# Editing a nanobody against an ArsC/Spx/MgsR family protein

The target, an ArsC/Spx/MgsR family protein from Lactococcus garvieae: MIYIYCDKSDNRFQKSVVWLQDHKLDFSIINPRSITTDLIFQALRVSENGFDDLLIPFEKMSSEKKEIYQFFCDDSMPVSTLLSVLRYTPMLMKSPMIFDDKNLMTGFDEYEIRKFLPRAYRELTRFR

The starting binder, a 121-residue nanobody: QVQLVESGGGLVQAGGSLRLSCAASGYTFDISLMGWFRQAPGKEREGVAAMFNDNDKKLYADSVKGRFTISRDKGKNTVYLQMDSLKPEDTATYYCAAPGFGDDGAIRLHWGQGTQVTVSS

Modelled complex:
């Protein structure tokens, strides 16, 4: 199952949804009300760089997000605790975030999103 | 309109106690997380304590661990901060905060007006 997490509908989220629809891919939209610790953990498992791939870079956070981050996201916290924090303060995560059981993409990139295509589909579209 | 209202601040001697309350109103759904932040003059606002509504998990700043206790009234969207063994460095304006949805559907932090806590030596 492909999941697309979105904090708010923006141009990159809309591009991602249109692309998935045009390629006839099934996906589920996850928002701040429906995100779960299990889904955040699934994204973490397929990330290359752990939480750094999921979180907005600190220097790009708004003042309010920095205050939340500095209090809740201490380096010494257990992973299970940080997953709970992100469940209830999901505005700290990158948006859109697209993942399945093998891949993670944050934001929209027209080349990177192709990794969500089935292998058979990629081979057909690459050579024909 | 969502509002957070703090109460219970005041002047207290070092070693004393205060209990702060934060009441939330205007919500159309349950609050999942509520917390306390504080700001001393000339300093950045810092987190003090927070509580998750659905799993009883509590977070504390290291500077207040063992002295402060966060709690809530289930069903009333009210959170409390019991402050014991108060020190002069605890002097600050204390703010209640909770995440909620803005008019644009994005999640953001809502803040109360603050309540003053002054601890004299």
């Amino acid at each position: 199952m492909i999941y697309i997490y979105c904090d708010k509908s923006d141009n990159r989220f809309q591009k991602s949804v249109v692309w998935l629809q045009d390629h006839k891919l099934d996906f589920s939209i996850i928002n701040p009300r429906s995100i779960t610790t299990d889904l955040i953990f699934q994204a973490l498992r397929v990330s290359e760089n752990g939480f750094d791939d999921l979180l907005i870079p600190f220097e790009k956070m708004s003042s309010e997000k920095k205050e939340i981050y500095q209090f809740f996201c201490d380096d010494s916290m257990p992973v299970s605790t940080l997953l709970s924090v992100l469940r209830y303060t999901p505005m700290l995560m990158k948006s859109p975030m697209i993942f399945d059981d093998k891949n993670l993409m944050t934001g929209f990139d027209e080349y990177e999103i192709r990794k969500f295509l089935p292998r058979a589909y990629r081979e057909l579209t690459r050579f024909r | 309109q969502v509002q957070l209202v703090e109460s219970g601040g005041g002047l207290v001697q070092a070693g004393g106690s205060l209990r702060l309350s934060c009441a939330a109103s205007g919500y159309t759904f349950d609050i999942s997380l509520m917390g306390w932040f504080r700001q001393a003059p000339g300093k950045e606002r810092e987190g003090v304590a927070a509580m998750f509504n659905d799993n009883d998990k509590k977070l504390y700043a290291d500077s207040v661990k063992g002295r402060f206790t966060i709690s809530r009234d289930k069903g009333k969207n009210t959170v409390y901060l019991q402050m014991d063994s108060l020190k002069p460095e605890d002097t600050a304006t204390y703010y209640c905060a909770a995440p909620g949805f803005g008019d644009d559907g994005a999640i953001r932090l809502h803040w109360g007006q603050g309540t003053q806590v002054t601890v004299s030596s």

The site spanned a helical face of the target, including E64, E67, I68, F72, T81 and Y88, and loop residues such as K8, P32 and R33. All structures and outcomes here were computed, not measured in an assay. Numbering runs sequentially along each chain, without an antibody scheme. Each step edited the best binder so far, called the parent sequence.

## Target Y88 and the neighboring loops

After S32->I, the binder was predicted to lose affinity relative to the parent sequence. The small CDR1 serine had rested against target Y88, and the variant had no reliable pose. A branched, greasy side chain may have suited this spot poorly.

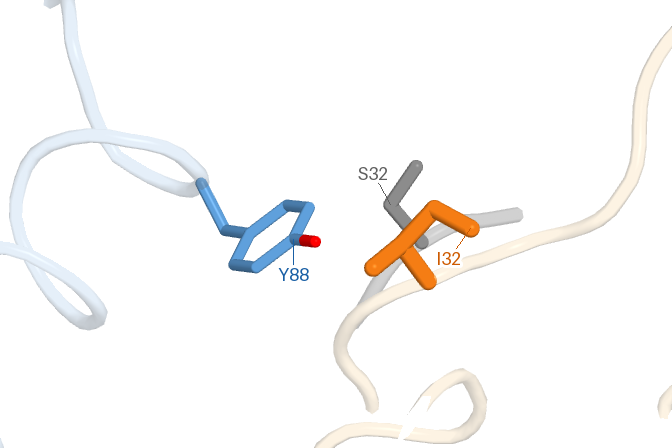
S32->I beside target Y88, with the old side chain gray, the new one orange and target residues blue. These views use one predicted model apiece and draw its polar contacts as dashes; the text goes by what most predictions agree on, which may be fewer bonds.

With L33->I + N53->L + I107->Q, predicted binding appeared unaffected. Binder I33 kept leucine's contacts with target F72 and Y88, and position 53 stayed out of steady contact. In CDR3, Q107 gave up target P32 but hydrogen-bonded to the backbone of Y88 and M91. Binder F37 and L59 lost some packing, so gains and losses may have canceled. The edits were dropped.

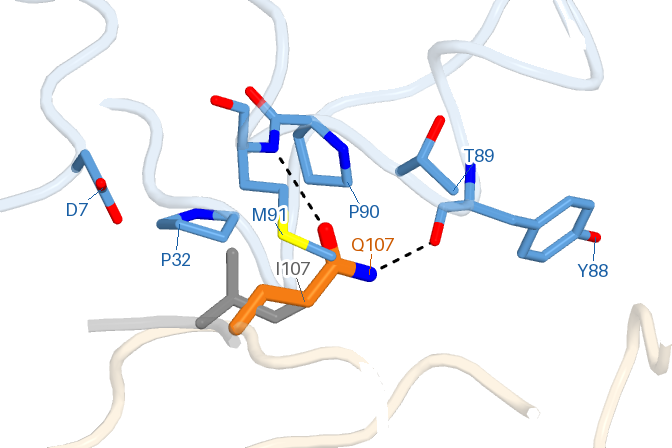
I107->Q among target P32, Y88, T89, P90 and M91.

After D54->R, the computed affinity was lower. The CDR2 aspartate had packed against target Y88 and hydrogen-bonded to it. Arginine left the pose uncertain, plausibly because it removed that acceptor and brought positive charge near target R87.

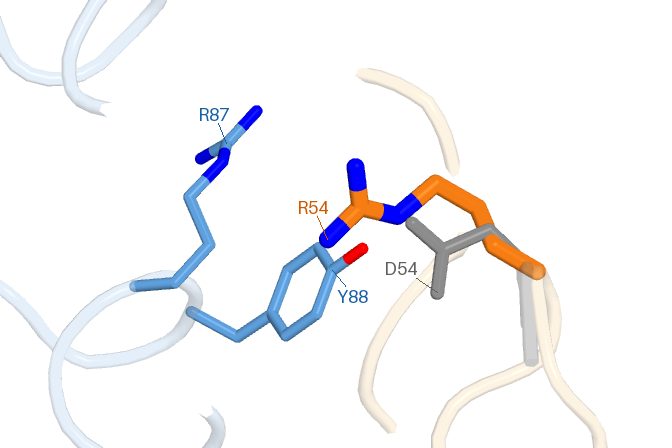
D54->R laid onto the parent's pose, beside target R87 and Y88.

For S32->Q + A106->P + R108->N, the prediction was no change in affinity. Binder Q32 still leaned on target Y88, P106 touched D7 where alanine had touched K8, and position 108 only grazed M91 either way. The parent sequence stayed.

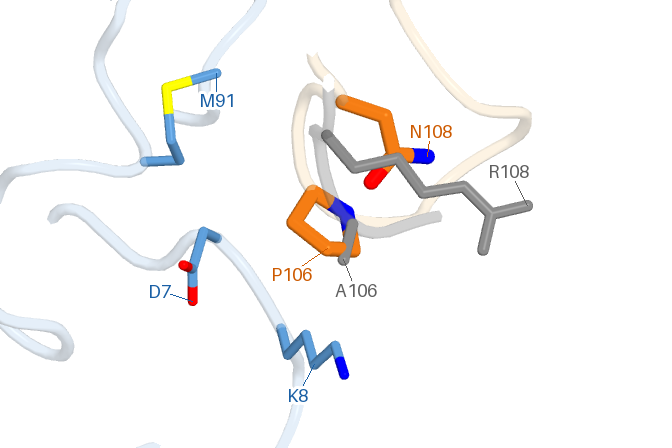
A106->P + R108->N near target D7, K8 and M91.

The G105->N variant was predicted to bind about as well as the parent sequence. The CDR3 glycine had brushed target D7, whereas asparagine hydrogen-bonded to R33, and binder P99 reached target Y88. However, framework residues F37 and W111 lost their packing on target E67 and hydrogen bond to E64, respectively. This apparent trade was not kept.

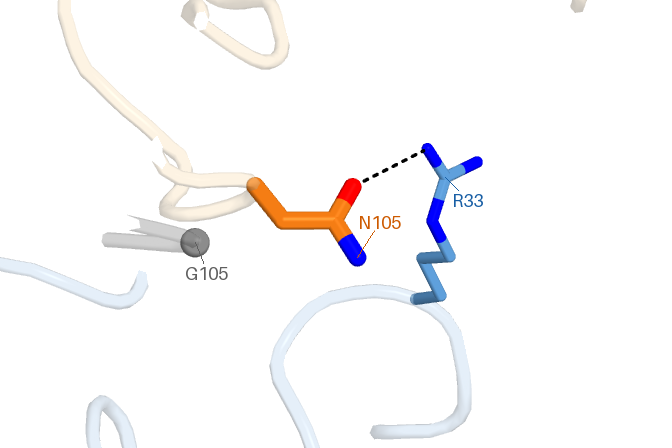
G105->N beside target R33.

## CDR2 on the helical face

After F52->S, the model showed a loss in affinity. The CDR2 phenylalanine had covered target S84, V85 and Y88. Serine was probably too small and polar to replace that ring, and no dependable pose emerged.

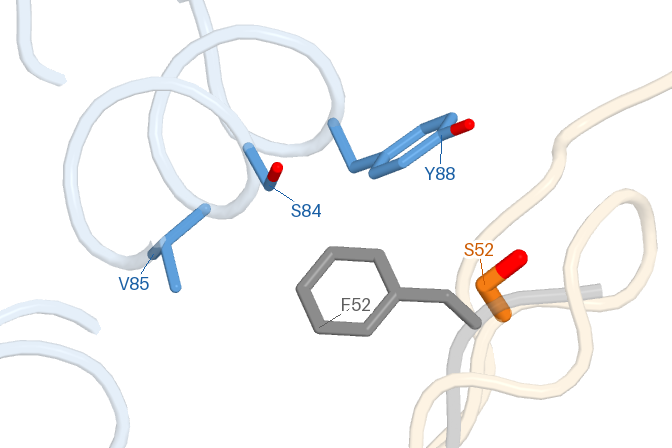
F52->S facing target S84, V85 and Y88.

With S32->Q + K57->L + D103->E, predicted binding appeared enhanced, and this variant became the parent sequence. Binder Q32 stayed on target Y88, L57 kept lysine's packing on T81 without its hydrogen bond, and position 103 made no steady contact before or after. Binder R45 stopped packing on target E67. Leucine may have suited the threonine's methyl group, but no edit was isolated and the contacts did not explain the gain.

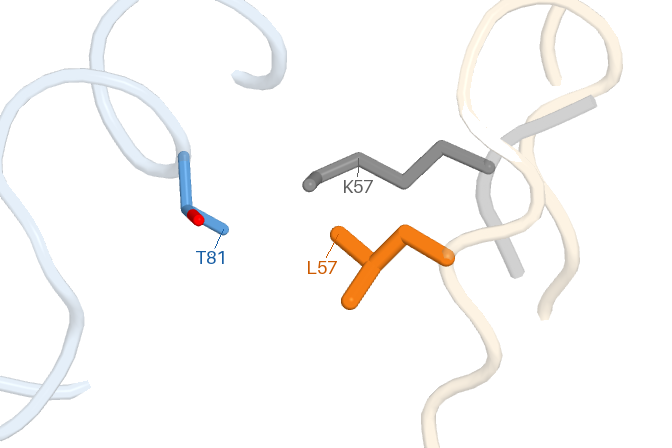
K57->L beside target T81.

After L59->Y, the computed affinity was far lower. The CDR2 leucine had nestled against target F71, F72 and M77. Tyrosine gave no trustworthy pose, suggesting that this greasy patch could not accommodate a larger ring bearing a hydroxyl.

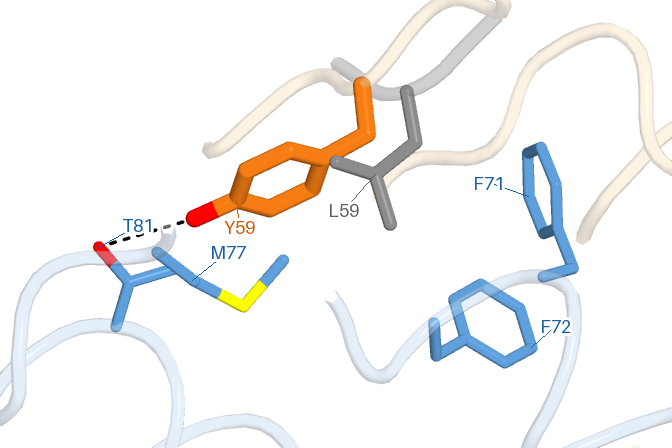
L59->Y facing target F71, F72, M77 and T81.

## The loops flanking target Y88

For F101->M + A106->D + I107->Q, the predicted affinity was essentially unchanged. Binder M101 preserved the ring's contacts with target P32 and R33. D106 formed a salt bridge with target K8, where alanine had only skimmed D7, while Q107 held P90 and M91 but lost P32. The added charge pair brought no net benefit in this combination, which was set aside.

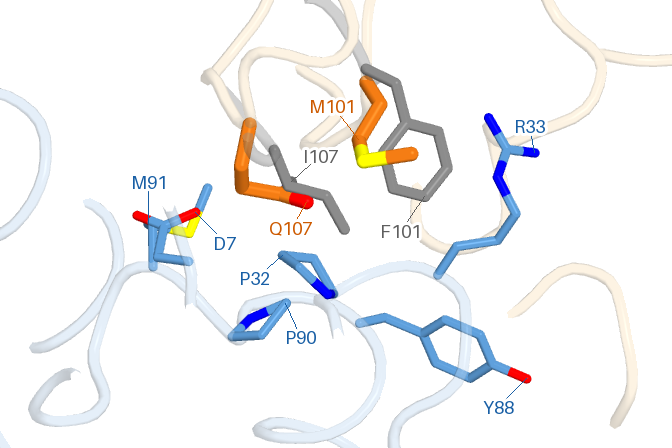
F101->M + I107->Q near target P32, R33, P90 and M91.

The Q32->N variant was modelled as an equally good binder, leaving the parent sequence in place. The shorter amide still met target Y88, though binder L109 lost a backbone hydrogen bond to target E64. Polar side chains of several lengths seemed acceptable at position 32.

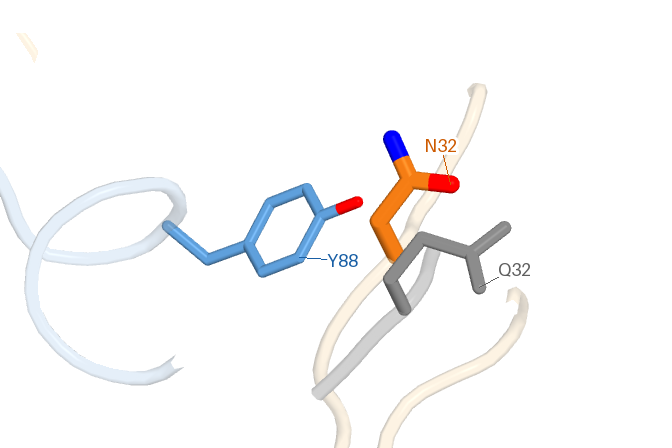
Q32->N beside target Y88.

After D54->Y + L57->A + F101->V, the binder showed a large predicted loss in affinity. The original residues had engaged target Y88, T81 and the P32/R33 pair, respectively, and the variant could not be placed with confidence. Losing the acid and shrinking either hydrophobic side chain could each have contributed.

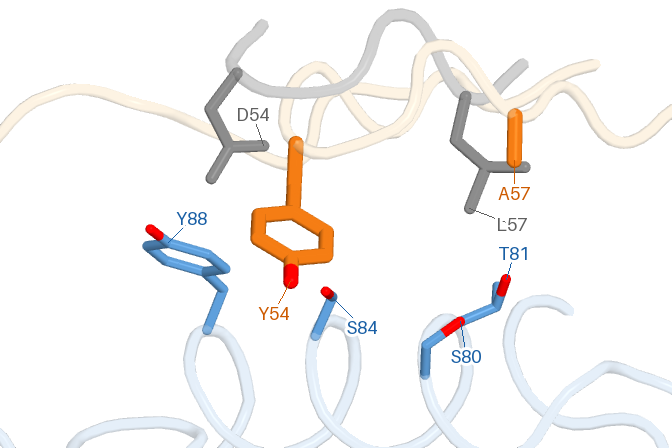
D54->Y + L57->A near target T81, S84 and Y88.

With Q32->L + D54->F + N55->Y, predicted binding appeared greatly diminished, with no settled pose. Binder Q32 and D54 had flanked target Y88, while N55 had hardly reached S84. The edits could not be separated, but the result fitted the earlier losses from a greasy residue at 32 and from replacing D54.

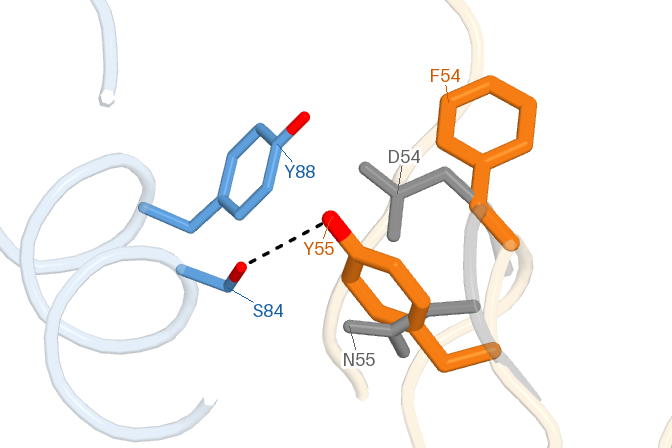
D54->F + N55->Y near target S84 and Y88.

## CDR3 and the surrounding contacts

After L109->R, the computed affinity was far lower. The CDR3 leucine had packed on target E64 and I68, with its backbone hydrogen-bonded to E64. Despite the nearby glutamates, arginine produced no convincing pose, perhaps because I68 needed a nonpolar partner.

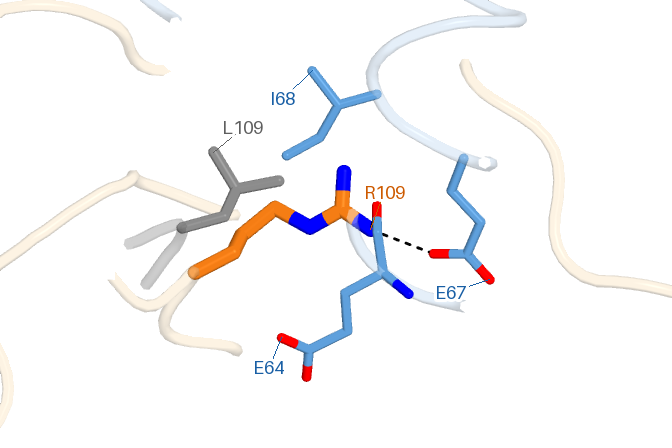
L109->R near target E64, E67 and I68.

For F101->Y, the prediction was a loss of affinity. Binder Y101 retained target R33 but lost P32. Phenylalanine and methionine had touched both, so the hydroxyl may have shifted the ring away from the proline.

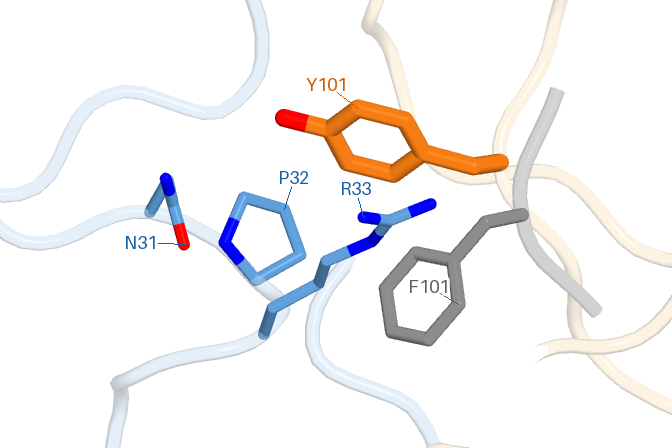
F101->Y beside target N31, P32 and R33.

The L57->G variant was predicted to be a worse binder than the parent sequence. Glycine lost contact with target T81 and may also have loosened CDR2. Elsewhere, binder R45 regained packing on target E67, while L109 lost its packing on E64.

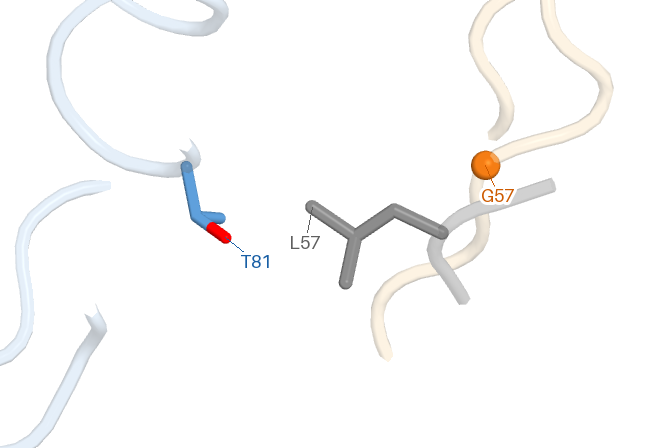
L57->G beside target T81.

After L33->P, the binder was again expected to lose affinity. The CDR1 leucine had bridged target F72 and Y88, as isoleucine also could. Proline yielded no clear pose, possibly because it reached less far and constrained the backbone.

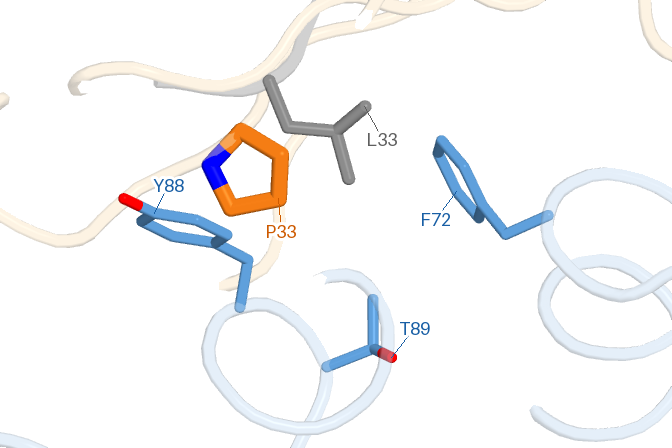
L33->P facing target F72, Y88 and T89.

With I107->R, predicted binding appeared greatly enhanced, giving a new parent sequence. Arginine kept target P32 and P90 and exchanged M91 for Y88. Binder P99 also met target Y88 and R45 packed on E67, although L109 lost its backbone hydrogen bond to E64. Arginine's long chain and flat tip may have spanned the prolines and tyrosine better than isoleucine or glutamine. Its charge sat close to target R87, however, and the contacts only partly explained so large a gain.

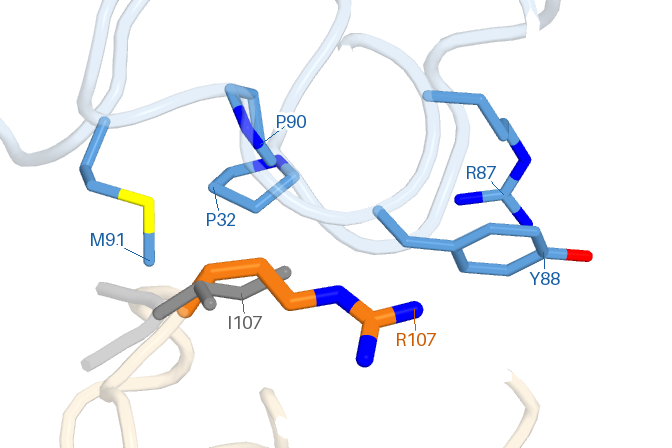
I107->R among target P32, R87, Y88, P90 and M91.

After L109->F, the computed affinity was higher, and the edit was kept. The ring retained target I68, left E64 and reached T89 and M91. Binder F37 also traded target E67 for I68, F71 and F72. Together, the two phenylalanines appeared to form a more continuous hydrophobic surface, consistent with arginine's poor showing at 109.

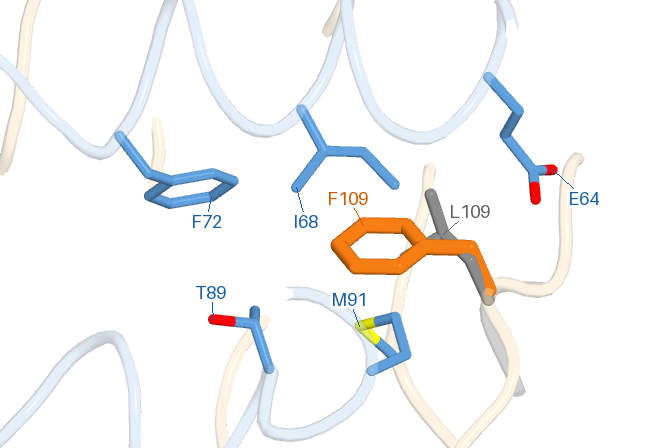
L109->F among target E64, I68, F72, T89 and M91.

## The whole interface

The best design carried S32->Q + K57->L + D103->E + I107->R + L109->F. It had a confidently modelled interface and was predicted to bind far better than the starting nanobody.

Its sequence: QVQLVESGGGLVQAGGSLRLSCAASGYTFDIQLMGWFRQAPGKEREGVAAMFNDNDLKLYADSVKGRFTISRDKGKNTVYLQMDSLKPEDTATYYCAAPGFGEDGARRFHWGQGTQVTVSS

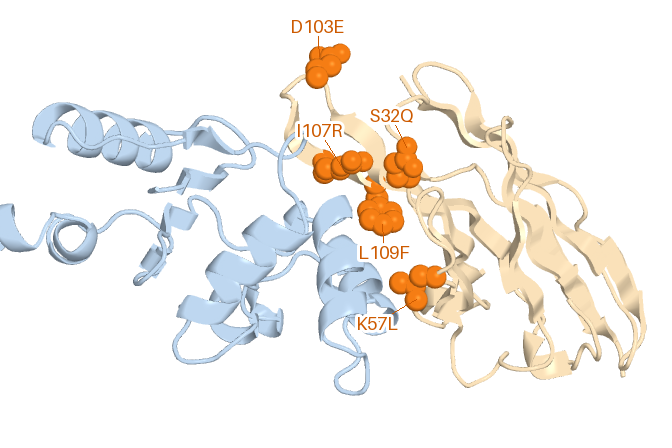
The final complex, with the target pale blue, the binder pale orange and the changed side chains as orange spheres.

The predictions favored hydrophobic cover for the target's I68, F71, F72 and M77, supplied by binder L33, F37, L59 and F109. Around target Y88, they favored an aromatic ring at 52, a polar residue at 32, arginine at 107 and aspartate at 54, which in the final model also formed a salt bridge with target R87. At the edges, they favored a side chain long enough to reach target T81 from 57, and a nonpolar one at 101 touching both P32 and R33.

They argued against greasy residues at 32, proline at 33, shrinking 52 or 57, replacing D54, tyrosine at 59 or 101, and arginine at 109. Variants that added hydrogen bonds or a salt bridge from positions 105 to 107 only broke even, so the predictions favored close packing over extra polar contacts.